# Side-chain replacements in a minibinder against Cas2

A leucine at the very end of the target chain marked the site studied here on the CRISPR-associated endoribonuclease Cas2. It closed an exposed strand, against which a 93-residue minibinder was modelled. All structures and effects on binding were computed from predictions of the interface, and none was measured.

Target sequence: MRVIVFFDLPVITPENRHNYSVFRKYLIKSGFIMQQKSVYSKLVLNLTNRDSIVKSIEKNKPPEGLVEVLTVTEKQYAKMEIIIGESKTEYLNTDERLVVL

Starting binder sequence: GVLFARDLSNGYRVEVRKERNGYDFIIYRPSGRVFLRIIVPNQTLREVVRNGQKAEFKQIFREVLEANLGDDFDYDVLMDVHERLLEAFLASQ

This is the structural model for those sequences.
Amino acid sequence: MRVIVFFDLPVITPENRHNYSVFRKYLIKSGFIMQQKSVYSKLVLNLTNRDSIVKSIEKNKPPEGLVEVLTVTEKQYAKMEIIIGESKTEYLNTDERLVVL
Amino acid sequence: GVLFARDLSNGYRVEVRKERNGYDFIIYRPSGRVFLRIIVPNQTLREVVRNGQKAEFKQIFREVLEANLGDDFDYDVLMDVHERLLEAFLASQ
Repeated sequence: MRVIVFFDLPVITPENRHNYSVFRKYLIKSGFIMQQKSVYSKLVLNLTNRDSIVKSIEKNKPPEGLVEVLTVTEKQYAKMEIIIGESKTEYLNTDERLVVL
Repeated sequence: GVLFARDLSNGYRVEVRKERNGYDFIIYRPSGRVFLRIIVPNQTLREVVRNGQKAEFKQIFREVLEANLGDDFDYDVLMDVHERLLEAFLASQ
């Protein structure tokens, strides 16, 4: 399973930007990878691990903004299509598939 | 660097590489072009071992392979190579 975090946080004031940085750093330290700007994902092995990481996110939530969490299967995650742009590969190949666990 | 490599019965090739921050599990086409790359970060492997979840991770790794590969792959062989990756990580601790 993947836990996908979507966030939209204010970035106008210095305090806003600090809170953004703190939340982003918390996600990275927790083992999330950047899917794209403001979208992060983490592999979870079972529903107990999923519930634990969601509880951790609640304890570490920023003081304002929107934070959303979606849980998907590995099969659903693998069906993600790239319409434009590139994945996190160093060497691009039209028939290369990249998965980060 | 390359830790293990194996030719597959379907003409593809599988390889495990040790990288700076983890391990790569790579499937090559017969042409030598990369078909699938699975990056397994050290942080993920440490968490799996710390939590005693090697069996769950093995099951998830098989699901990842099945989600990204077709019916012409021998998943038991690929899972043997996965076990070699996990053994290499454990030996490096």

In the starting model, the binder's fourth strand paired with the target's last strand, through backbone hydrogen bonds from binder F35, R37 and I39 to target R97, V99 and L101. Binder I38, P41, T44, F57, F61 and V64 surrounded target L101, the terminal leucine. The binder's second helix covered target L43 and L45, and salt bridges joined binder R37 to target E96 and binder E47 to target K42. Each round altered the best design so far, and all replacement positions refer to the binder.

## Round 1. Position 68

With N to T at position 68, the starting design was predicted to remain the better binder. Binder N68, in the second helix, had only grazed target A78, R97 and V99. The threonine lay against target L43, but within a different binding pose. Its branched side chain is generally less suited to a helix, although the shift in pose made any local explanation uncertain.

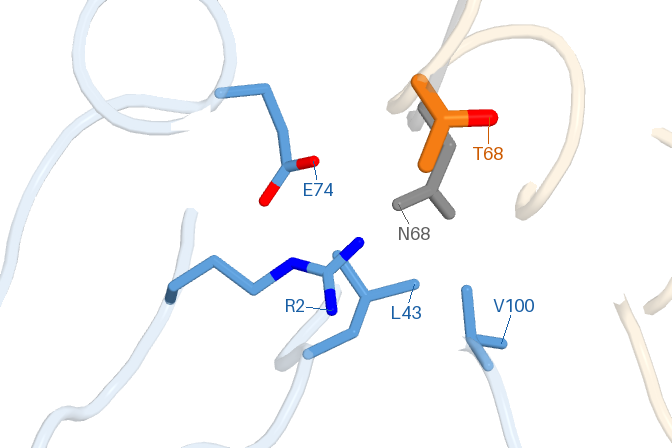
N to T at position 68 near target R2, L43, E74 and V100, with the old binder laid onto the new pose, the old side chain gray, the new one orange and target residues blue. Dashes in these pictures mark polar contacts in a single prediction; the description keeps to bonds found in a majority of the models.

## Round 2. Positions 34 and 57

V to I at position 34 with F to L at position 57 gave far weaker predicted binding than the best design so far. Binder V34, in a loop, had touched target E96, while F57 in the second helix had spanned target L45 and L101. The variant could not be placed reliably. Leucine may have been too small to bridge those target residues, but this round alone could not separate the replacements.

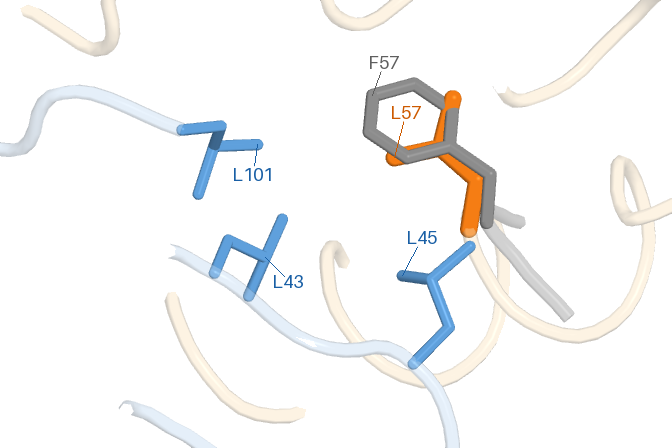
F to L at position 57, with target L43, L45 and L101.

## Round 3. Positions 34 and 47

After V to A at position 34 and E to Q at position 47, computed affinity fell sharply. The alanine still touched target E96, but the neutral glutamine in the first helix lost the salt bridge to target K42. Binder Q43 also let go of target K29, and binder E56 and F57 left target L45, although new contacts formed with target E96 and V99. Losing the charge pair plausibly loosened both helices, though a contribution from the alanine could not be excluded.

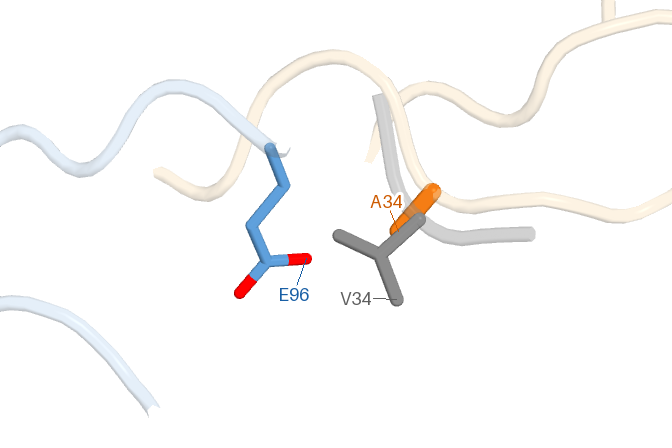
V to A at position 34, with target E96.

## Round 4. Position 67

With A to D at position 67, the best design so far was expected to stay ahead by a wide margin. Binder A67, in the second helix, had sat just within reach of target E74, K75 and A78. No dependable arrangement emerged for the variant. Aspartate may have been repelled by target E74, and it also supports a helix less well than alanine.

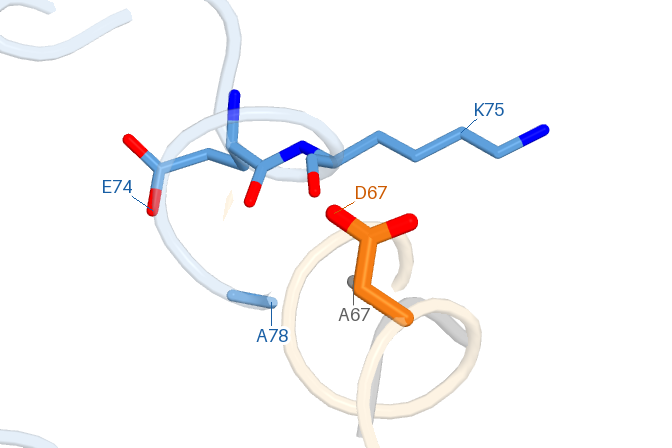
A to D at position 67, with the variant laid onto the earlier design's pose beside target E74, K75 and A78.

## Round 5. Position 34

V to I at position 34, made alone, was about equivalent to the best design so far in predicted binding and was not kept. Either side chain rested against target E96, so the extra carbon appeared to add little. This pointed to the loss of binder F57 as the likely cause of the decline in round 2.

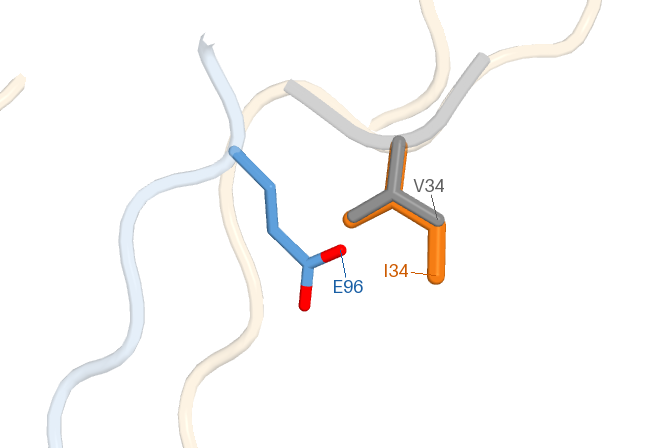
V to I at position 34, with target E96.

## Round 6. Positions 40 and 43

Following V to F at position 40 and Q to D at position 43, modelled affinity worsened greatly. On the fourth strand, phenylalanine pressed against target L101, which valine had scarcely reached, but binder F61 and V64 lost that leucine and V64 met target V99. In the first helix, the shorter aspartate gave up glutamine's hydrogen bond to the backbone of target K29. The ring may have crowded the pocket around the leucine, though neither replacement was tested alone.

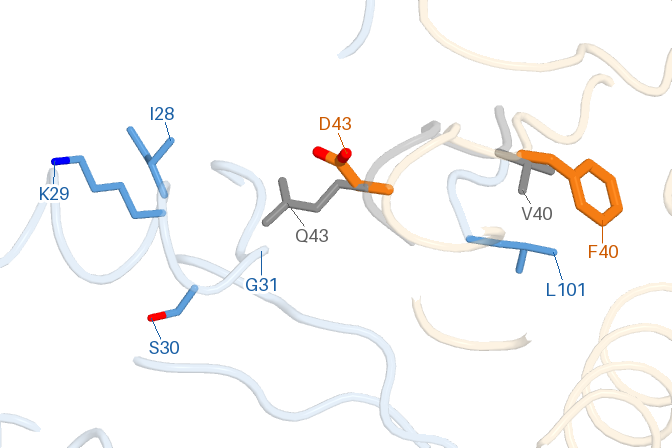
Q to D at position 43 and V to F at position 40, with target I28, K29, S30, G31 and L101.

## Round 7. Positions 20 and 53

With R to K at position 20 and Q to E at position 53, the best design so far remained much the better predicted binder. Binder R20, in a loop, had made no lasting contact, whereas Q53 in the second helix had leaned on target L45 and hydrogen bonded to target N49. The variant's placement was uncertain. A new charge beside the target leucine seemed the likelier cause, but it was not isolated.

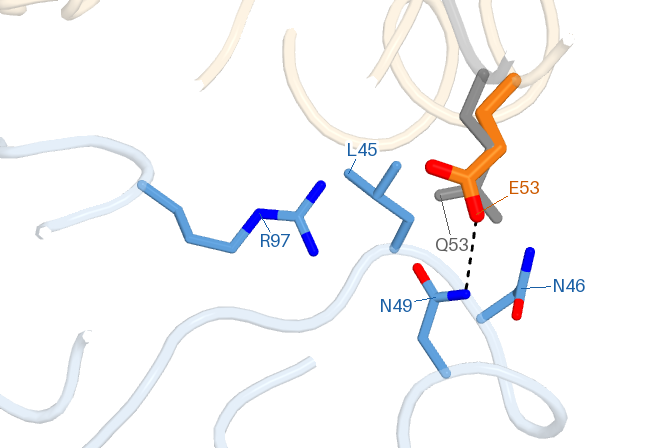
Q to E at position 53, with target L45, N46, N49 and R97.

## Round 8. Position 41

Against the best design so far, P to E at position 41 was predicted to bind far more weakly. The proline, on the fourth strand, had rested against target L101, and the variant yielded no trustworthy pose. Because that leucine ended the modelled chain, repulsion between glutamate and the terminal carboxylate was one possible reason.

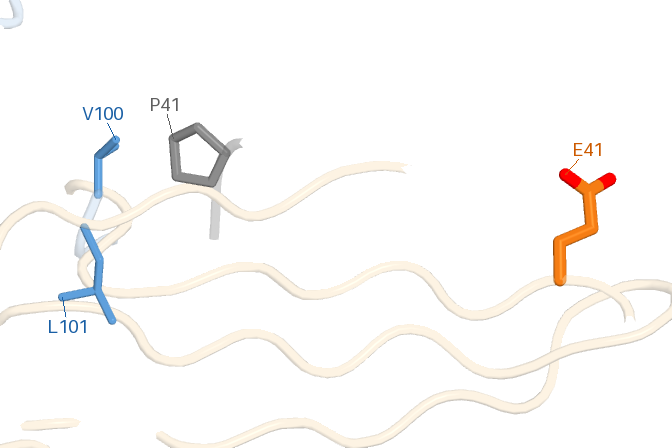
P to E at position 41, with the variant laid onto the earlier design's pose beside target V100 and L101.

## Round 9. Positions 38 and 47

After I to V at position 38 and E to Y at position 47, computed affinity dropped steeply. The valine on the fourth strand still reached target L101. Tyrosine exchanged the salt bridge with target K42 for contact with target L45 and a hydrogen bond to target N49. Binder Q43, E56 and V64 lost target K29, L45 and L101, respectively, while V64 gained target V99. The resemblance to round 3 suggested that the missing salt bridge mattered, although a second replacement was again present.

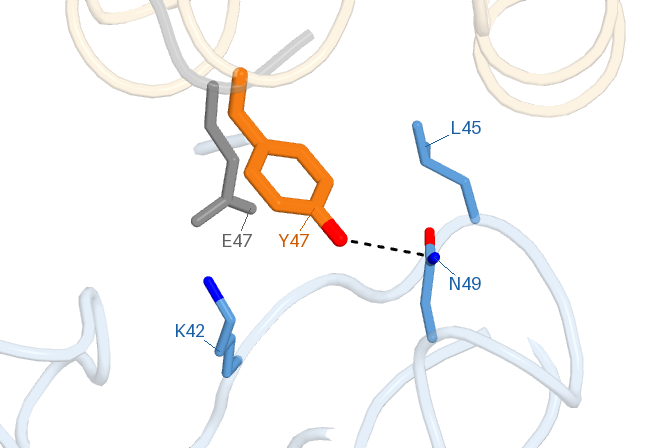
E to Y at position 47, with target K42, L45 and N49.

## Round 10. Positions 33 and 41

With R to Y at position 33 and P to Y at position 41, the best design so far was still expected to bind better. Loop position 33 lost its faint contact with target N93, T94 and D95. Binder Y41 lay against target I33 and V100 and formed a backbone hydrogen bond with target L101, which gained binder V40 as a neighbour but lost V64. The added contacts did not explain the decline, and either tyrosine could have caused it.

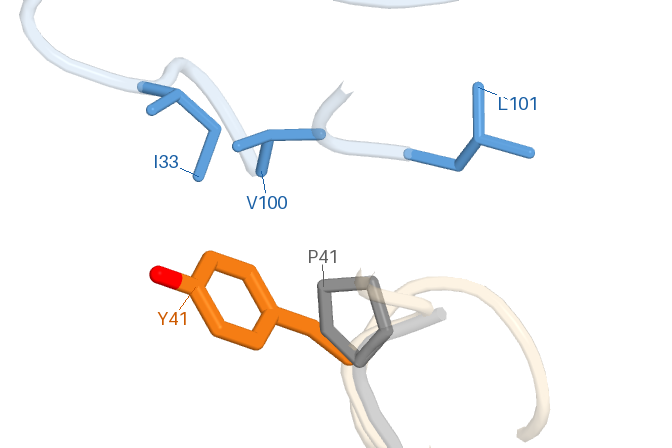
P to Y at position 41, with target I33, V100 and L101.

## Round 11. Position 35

F to Y at position 35 was roughly equivalent to the best design so far in modelled binding and was set aside. This fourth-strand residue lost its backbone hydrogen bond to target R97 and only skimmed target E96 and R97, while binder P41 gained contact with target V100. The changes may have offset each other, or this end of the pairing may have tolerated some fraying.

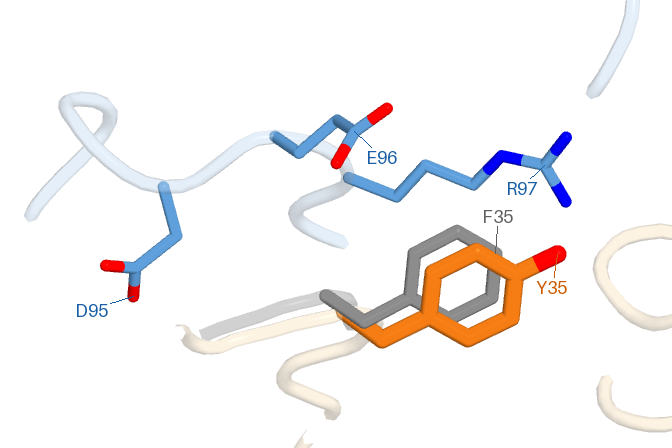
F to Y at position 35, with target D95, E96 and R97.

## Round 12. Position 33

After R to K at position 33, predicted affinity was essentially maintained, and the best design so far stayed unchanged. Arginine had brushed target N93, T94 and D95, and lysine brushed only N93. A replacement that preserved charge at the rim of the interface presumably had little to disturb.

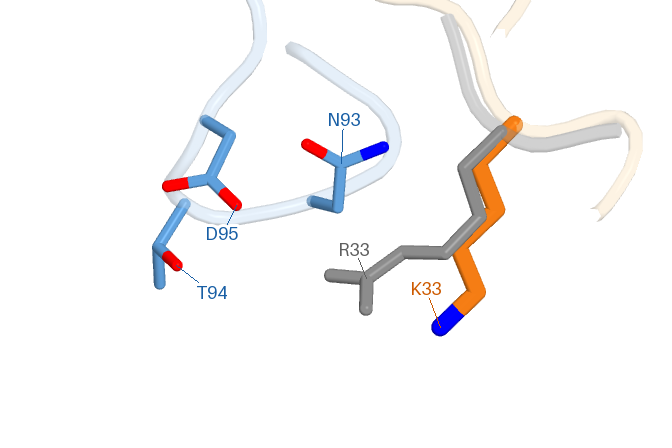
R to K at position 33, with target N93, T94 and D95.

## Round 13. Position 41

With P to R at position 41, the best design so far was outperformed in predicted binding, and the replacement was carried forward. Arginine kept proline's contact with target L101, extended over target I33 and V100, and hydrogen bonded to the backbone of target G31. Its own backbone also bonded to target L101, plausibly using the amide hydrogen that proline lacks.

Removing proline was probably not sufficient, since glutamate had fared badly and tyrosine had made the same backbone bond in a variant predicted to be weaker. Arginine's reach to target G31, and its positive charge near the end of the target chain, may have made the difference.

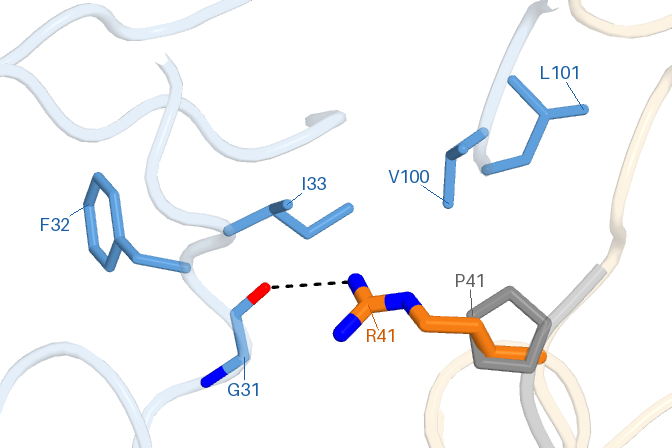
P to R at position 41, with target G31, F32, I33, V100 and L101.

## Round 14. Positions 34 and 60

V to I at position 34 with I to A at position 60 gave stronger predicted binding than the best design so far, and both were kept alongside R41. Binder I34 touched target E96 as valine had. In the second helix, A60 retained target L45 but gave up target L43, which binder F57 now reached, and binder A67 settled against target E74 and K75. The smaller side chain may have let the helix sit closer. Round 5 made alanine the likelier source of the gain, although isoleucine had been tested there without R41.

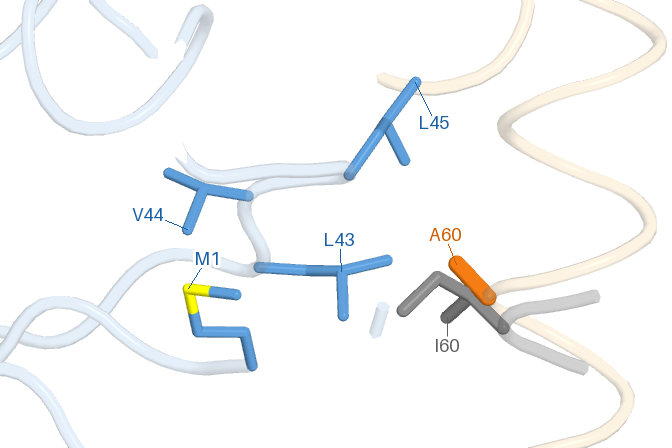
I to A at position 60, with target M1, L43, V44 and L45.

## Round 15. Positions 36 and 43

Following L to R at position 36 and Q to A at position 43, computed affinity held about level, and neither was retained. On the fourth strand, arginine lay against target R97 as leucine had, despite bringing like charges together. Alanine lost glutamine's hydrogen bonds to the backbone of target I28 and K29, while binder I38 gained contact with target V99. Unless the effects cancelled, those bonds were dispensable, suggesting that the decline in round 6 came from the added ring or negative charge.

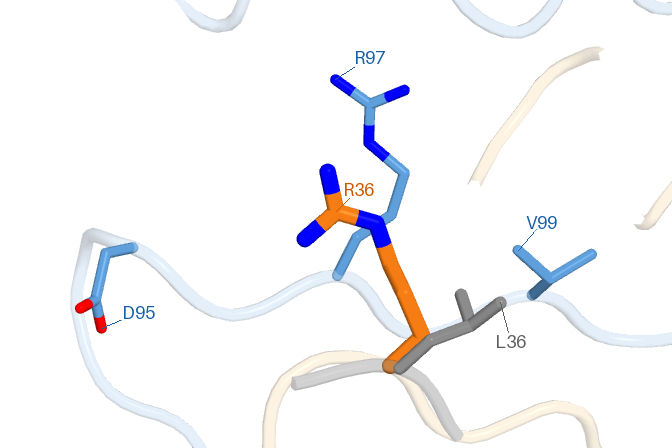
L to R at position 36, with target D95, R97 and V99.

## Round 16. Position 47

With E to K at position 47, the best design so far was predicted to remain by far the better binder. The replacement reversed the charge that had paired with target K42, and the variant could not be positioned with confidence. A salt bridge had probably become a repulsion, consistent with the declines when glutamine or tyrosine occupied this position.

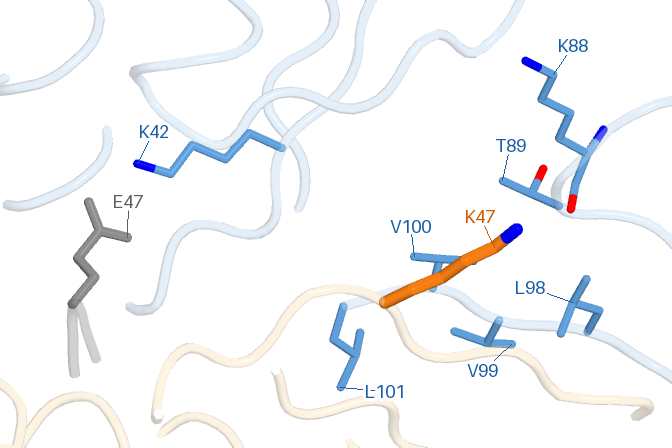
E to K at position 47, with the variant laid onto the earlier design's pose beside target K42, K88, T89 and L98 to L101.

## The final design and what the target favored

The best design overall came from round 14 and carried V to I at position 34, P to R at position 41 and I to A at position 60. Its interface was modelled with confidence, and it was predicted to bind far better than the starting design.

Final binder sequence: GVLFARDLSNGYRVEVRKERNGYDFIIYRPSGRIFLRIIVRNQTLREVVRNGQKAEFKQAFREVLEANLGDDFDYDVLMDVHERLLEAFLASQ

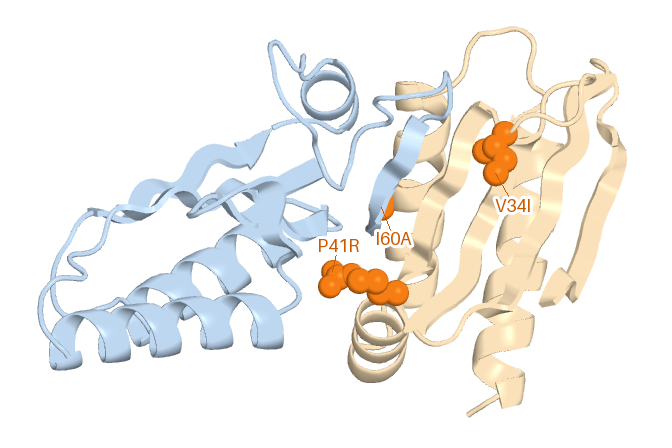
The whole final complex, with the target pale blue, the binder pale orange and side chains that differ from the start as orange spheres.

The predictions favored a binder that paired its strand at positions 35 to 41 with target R97 to L101 and enclosed the terminal leucine with nonpolar I38, F57, F61 and V64, while binder T44 bonded to its backbone. They preferred arginine at position 41 and glutamate at position 47, opposite target K42. Over target L43 and L45, they appeared to favor a large aromatic side chain at position 57 beside a small one at 60, with neutral glutamine at 53. Binder R37 and I39 anchored the strand in the models but were never varied.

Conservative replacements were tolerated at binder positions 33 to 35. The predictions disfavored acidic side chains at positions 41 and 67, lysine at 47 and threonine at 68. Less certainly, because the replacements came in pairs, they argued against a neutral residue at 47, acids at 43 and 53, and a bulky ring at 40 beside the target's terminal leucine.